# Reshaping a minibinder against a Verrucomicrobiota metallopeptidase

The target was a metallopeptidase domain-containing protein from a Verrucomicrobiota bacterium, possibly a single domain of it: MKKSNLIALARTMMATSFPELRGMTLKLKVIDTEDYVMATWLEGKEIHLDLSREDAARMGRSVIIGVLAHELCHAEEDRRHGPFLEALFSWLYERFPSLETRMERRIDFAVIRKGYGNELLAFQRYHDLHYEPYDQTDGLTAKEIEEALRHSHSPGRAPLQDVSRARASRWRGPR

The starting design was a 70-residue minibinder: SANYTPEESAARSIEAAKEILAKSDEGSAHEGIDPEAGMKLFEHMKALANGNVEPTMQKVVDLVKEYLDQ

The site lay between Glu77 and Arg106 of the target, a mostly helical stretch mixing aromatic, aliphatic and charged side chains. All structures and binding effects here came from prediction, and none from a laboratory test.

At each step, a script made replacements in the best binder so far, the incumbent, and the variant was compared with it. The first incumbent was the starting design, which could not be placed on the target with confidence.

## 1. Positions 45 and 67

We began with p.Met45Ile/p.Tyr67His, and the predicted verdict was an impaired binder. A flexible methionine in binder helix 3 became a stiffer, branched isoleucine, and a tyrosine in helix 4 became a smaller, more polar histidine. Neither design docked reliably, so contacts offered no explanation, and the incumbent stayed.

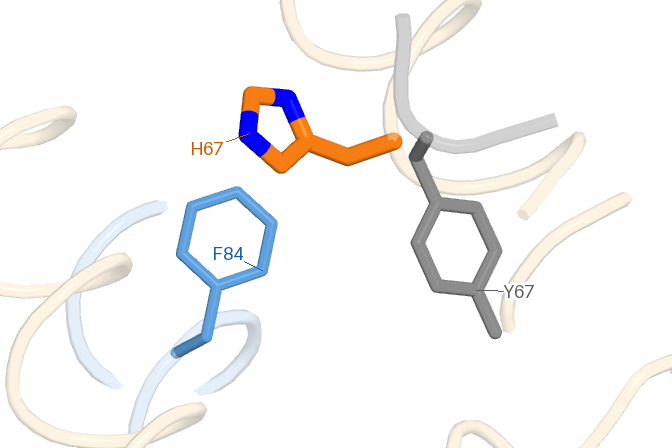
Position 67 (p.Tyr67His) near target Phe84, with the old binder laid onto the new pose, the old side chain gray, the new one orange and the target blue. Throughout, dashed lines are the polar contacts of just the one model drawn; the discussion ignores those that don't recur across predictions.

## 2. Positions 29, 33 and 64

Looking at p.Ala29Asp/p.Ile33Tyr/p.Val64Trp, the computed verdict was unfavorable. The binder took on a negative charge in helix 2 and bulky aromatic rings in a loop and helix 4. Its placement remained uncertain, and all three replacements were dropped.

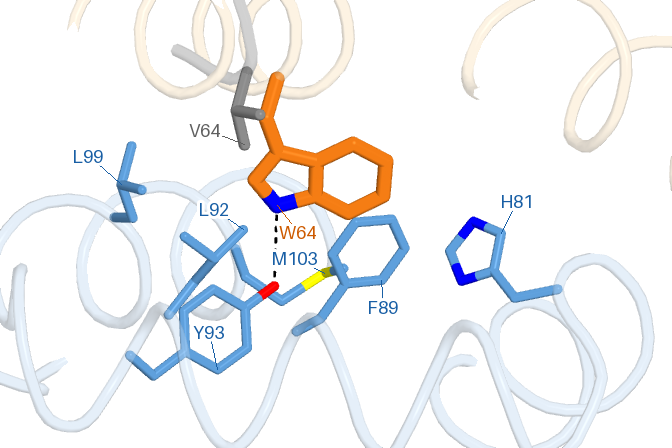
Here p.Val64Trp is shown with target His81, Phe89, Leu92, Tyr93, Leu99 and Met103.

## 3. Position 30

On its own, p.His30Val was predicted to weaken binding. Valine removed a polar ring from binder helix 2 and generally suits helices only modestly. That might have mattered, but there was no dependable interface to inspect, and histidine was retained.

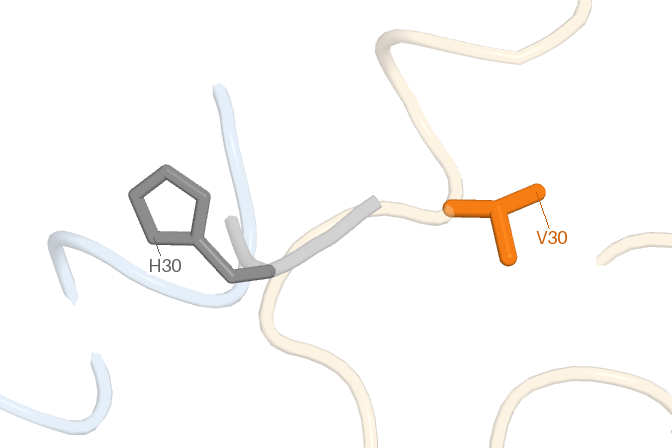
The p.His30Val replacement, old binder laid onto the new pose, with no target residue near enough to draw.

## 4. Positions 38 and 69

For p.Gly38Ala/p.Asp69Glu, the prediction was a poorer binder. These were conservative changes: an added methyl group in binder helix 3 and a longer acid in helix 4. Both usually favor a helix, yet no settled binding mode emerged, and the pair was discarded.

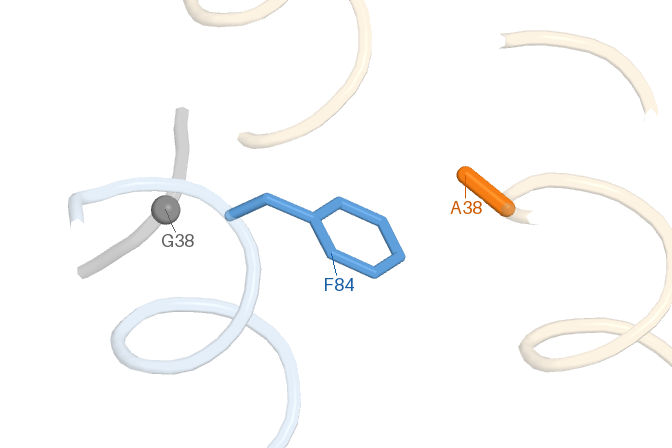
A view of p.Gly38Ala with target Phe84, the old binder overlaid on the new pose.

## 5. Positions 25, 35 and 69

With p.Asp25Trp/p.Pro35Met/p.Asp69Trp, the modelled verdict was unfavorable. Two binder acids, in a loop and helix 4, became tryptophans, and helix 3 exchanged proline for methionine. The extra hydrophobic surface found no convincing place on the target, and the incumbent stood.

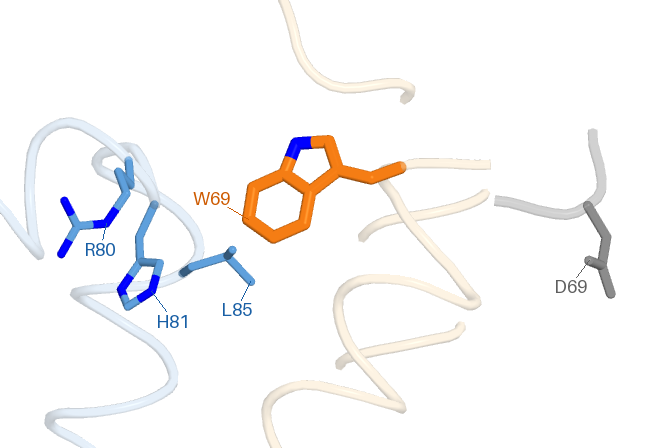
The p.Asp69Trp replacement with target Arg80, His81 and Leu85, the old binder overlaid on the new pose.

## 6. Positions 42, 67 and 68

The combination p.Phe42Met/p.Tyr67His/p.Leu68Gln weakened predicted binding. Binder helix 3 lost an aromatic ring, while two neighbors in helix 4 became more polar. Histidine at 67 had now appeared in two rejected variants, but never alone and never in a trustworthy complex.

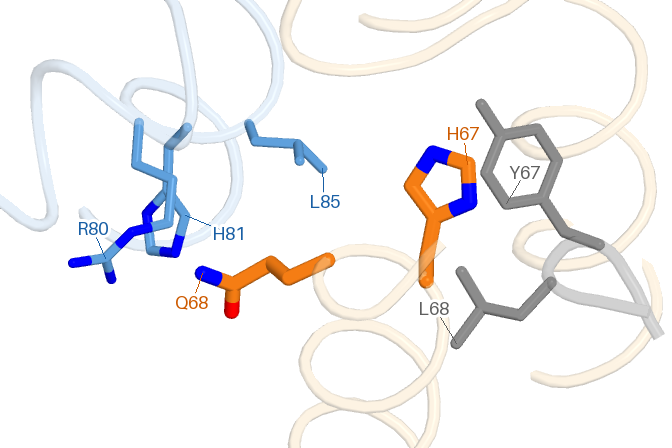
Both p.Tyr67His and p.Leu68Gln with target Arg80, His81 and Leu85, the old binder laid onto the new pose.

## 7. Positions 38 and 68

Next came p.Gly38Thr/p.Leu68Tyr, computed to be an impaired binder. It put a branched side chain where binder helix 3 had none and an aromatic ring in helix 4. With the docking still unresolved, the cause was unclear, and neither change was kept.

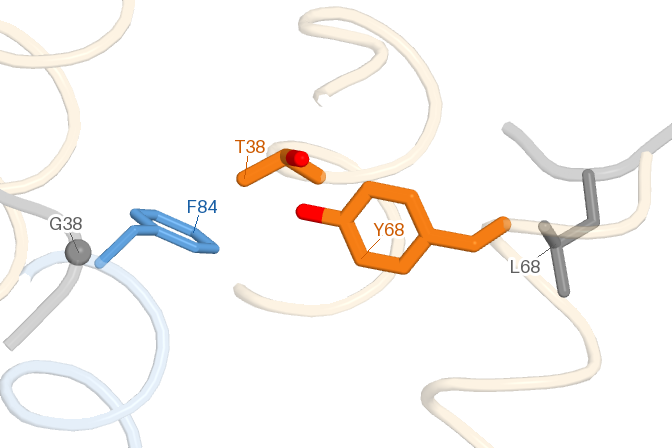
Both p.Leu68Tyr and p.Gly38Thr with target Phe84, the old binder laid onto the new pose.

## 8. Positions 25 and 69

Looking at p.Asp25Trp/p.Asp69Glu, the binding prediction was unfavorable. The binder's loop tryptophan from step 5 was paired with the helix 4 glutamate from step 4. This pairing also yielded no credible contacts, and both aspartates stayed.

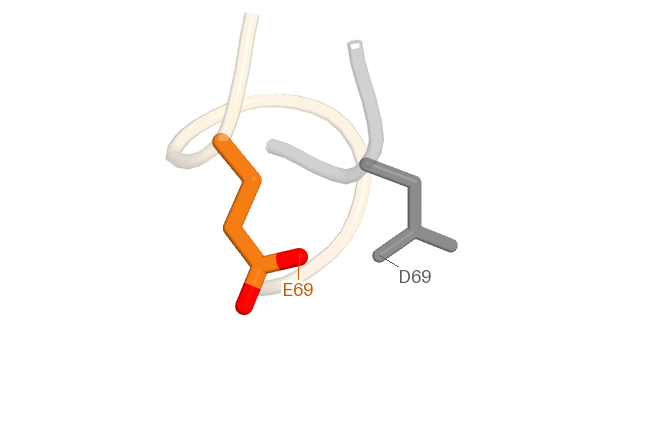
The p.Asp69Glu replacement, old binder overlaid on the new pose, with no target residue in drawing range.

## 9. Positions 29, 32 and 69

The set p.Ala29Gly/p.Gly32Gln/p.Asp69Gly was expected to weaken binding. Glycine entered binder helices 2 and 4 and left a loop. Since it tends to loosen helices and ease tight turns, the fold may have suffered, though no reliable complex supported that guess. The incumbent remained.

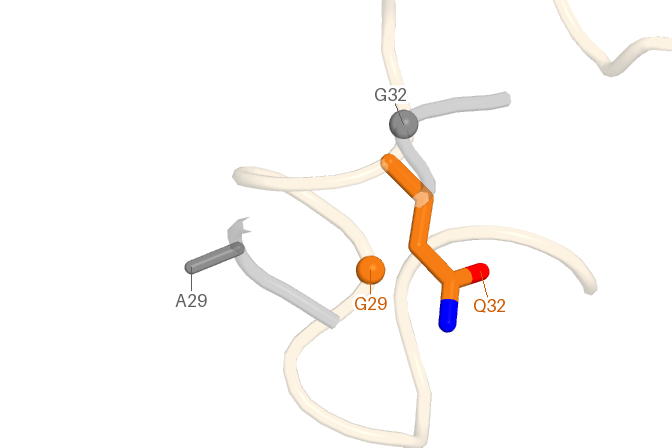
Both p.Gly32Gln and p.Ala29Gly, old binder overlaid on the new pose, with no target residue close enough to show.

## 10. Positions 64 and 68

For p.Val64Ala/p.Leu68Asp, the computed verdict was a weaker binder. These residues lay one turn apart on binder helix 4, so shrinking one and charging the other eroded a hydrophobic face. Whether that caused the decline could not be read from such uncertain docking, and the variant was set aside.

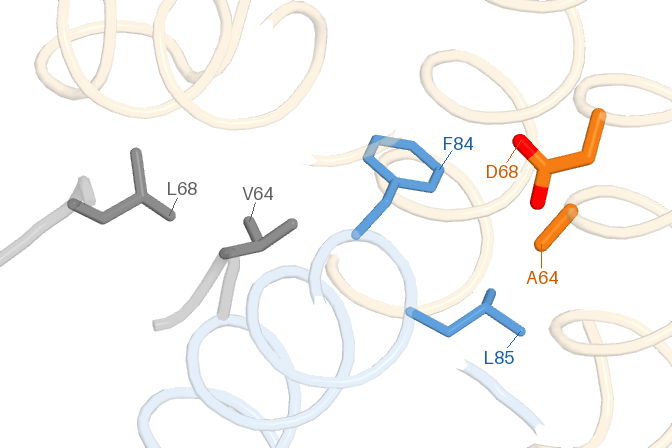
Both p.Leu68Asp and p.Val64Ala with target Phe84 and Leu85, the old binder laid onto the new pose.

## 11. Positions 42, 49 and 67

Turning to p.Phe42Met/p.Ala49Asp/p.Tyr67Asp, the predicted verdict was unfavorable. Across helices 3 and 4, the binder lost two aromatic rings and gained two negative charges. Although the site carried several arginines, the added acids brought no well-defined complex, and the incumbent held.

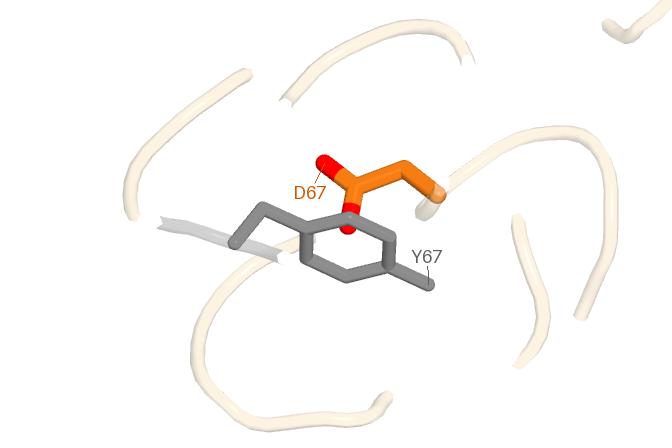
The p.Tyr67Asp replacement, old binder laid onto the new pose, with no target residue near enough to draw.

## 12. Positions 28 and 42

The pair p.Ser28Arg/p.Phe42Tyr greatly strengthened predicted binding and became the incumbent. Where there had been no dependable placement, Tyr42 in binder helix 3 now packed against target Phe84, and Arg28 in helix 2 grazed target Pro83.

Tyrosine kept a ring suited to an aromatic partner and added a hydroxyl that could tolerate solvent. Arginine's long stem could plausibly reach the proline where serine could not. Because they arrived together, neither could be given the credit.

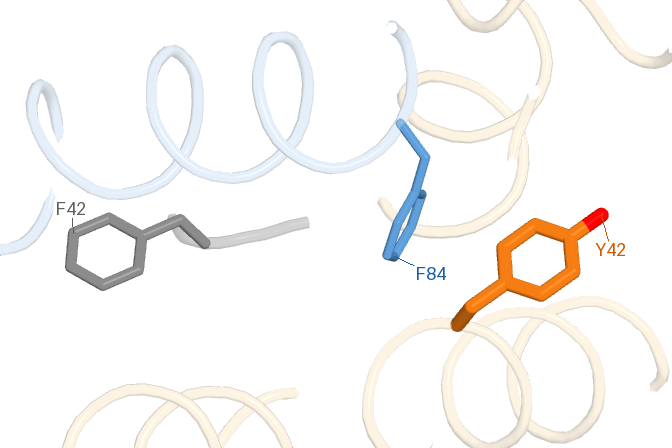
A view of p.Phe42Tyr with target Phe84, the old binder overlaid on the new pose.

## 13. Position 15

For p.Glu15Ala, the predicted verdict was an improved binder, and it took over as incumbent. This position in binder helix 1 made no lasting target contact before or after, so direct contacts did not explain the gain. Alanine may have steadied the helix, or losing the charge may have helped.

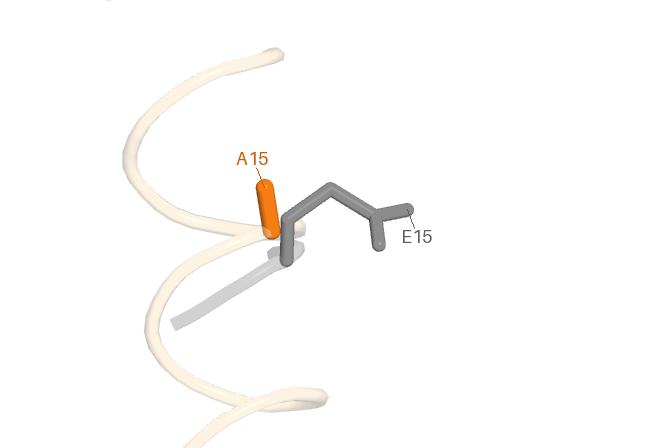
The p.Glu15Ala replacement, with no target residue in drawing range.

## 14. Positions 14, 37 and 55

Looking at p.Ile14Thr/p.Ala37Arg/p.Pro55Glu, the computed verdict was favorable, and all three were carried forward. These binder positions, in helix 1, helix 3 and a loop, became more polar without touching the target consistently in either design.

The gains appeared elsewhere. Binder Ser9 and Ser13 formed hydrogen bonds to target Arg95, and binder Ile33 packed against target Leu85. This suggested a shift in how the binder sat, though no single replacement could be tied to it.

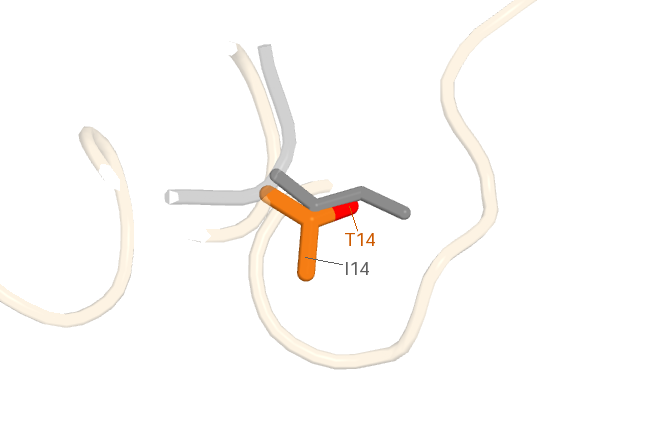
The p.Ile14Thr replacement, old binder laid onto the new pose, with no target residue close enough to show.

## 15. Positions 32 and 41

The pair p.Gly32Glu/p.Leu41Val sharply weakened predicted binding and was rejected. In a binder loop, Gly32 had brushed target Arg80, His81 and Leu85, whereas glutamate held no steady contact despite its charge complementing arginine. In binder helix 3, Leu41 had packed against target Phe84 and Leu88, while valine only skimmed those residues and Leu85. The hydrogen bond from binder Ser9 to target Arg95 also disappeared.

Valine was probably too short for this hydrophobic patch, and the loop may have needed glycine's compactness or flexibility. The two effects could not be separated.

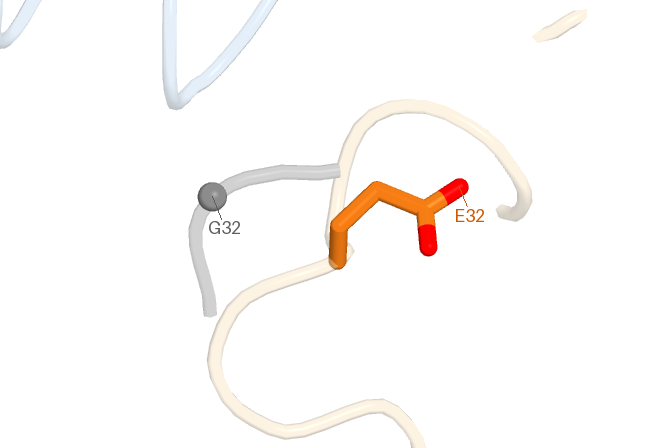
The p.Gly32Glu replacement, old binder overlaid on the new pose, with no target residue near enough to draw.

## The resulting design and what the predictions favored

The best design came from step 14, carried p.Ile14Thr/p.Glu15Ala/p.Ser28Arg/p.Ala37Arg/p.Phe42Tyr/p.Pro55Glu, and had a confidently modelled interface and far better predicted binding than the start: SANYTPEESAARSTAAAKEILAKSDEGRAHEGIDPERGMKLYEHMKALANGNVEETMQKVVDLVKEYLDQ

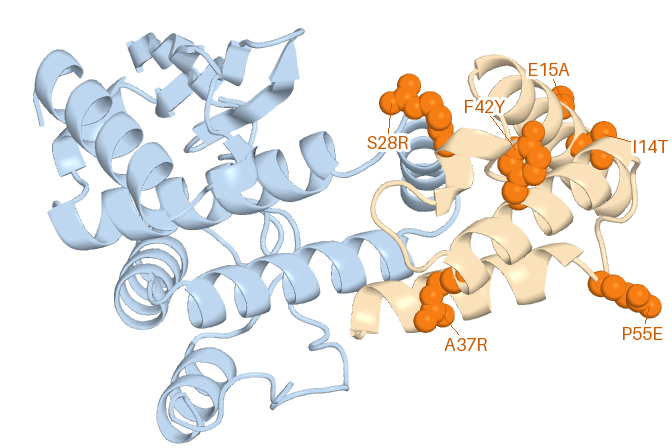
The whole final complex, target pale blue and binder pale orange, with side chains that differ from the start as orange spheres.

The predictions favored broad hydrophobic coverage of the target. Its Phe84 was met by binder Ile20, Ala29, Leu41, Met45 and the aromatic Tyr42, and its Trp91 by binder Ala16, Ile20, Met45, Leu48 and Met57. Aliphatic side chains on binder helix 4, Val60, Val61, Val64 and Leu68, together covered target Phe89, Leu92, Phe96, Leu99 and Met103.

Around that core, the models favored well-placed polar partners. Binder Ser9 and Ser13 offered small hydroxyl side chains to target Arg95. Binder Tyr67 combined packing on target Phe89 with hydrogen bonds to target Glu77, His81 and Arg106. Binder Asp69 formed a salt bridge with target Arg102, although binder Lys65 brought a like charge close to that arginine. Most of these roles were read from the model rather than tested singly.

The clearest thing to avoid was shortening binder Leu41 while replacing Gly32 with an acid. More tentatively, the final interface argued against stripping the hydrophobic face of helix 4 or losing Tyr67. Overall, the predictions favored a binder with an aromatic ring at 42, a full-length aliphatic side chain at 41, a compact loop residue at 32, and hydrogen-bonding or acidic groups facing the target's arginines.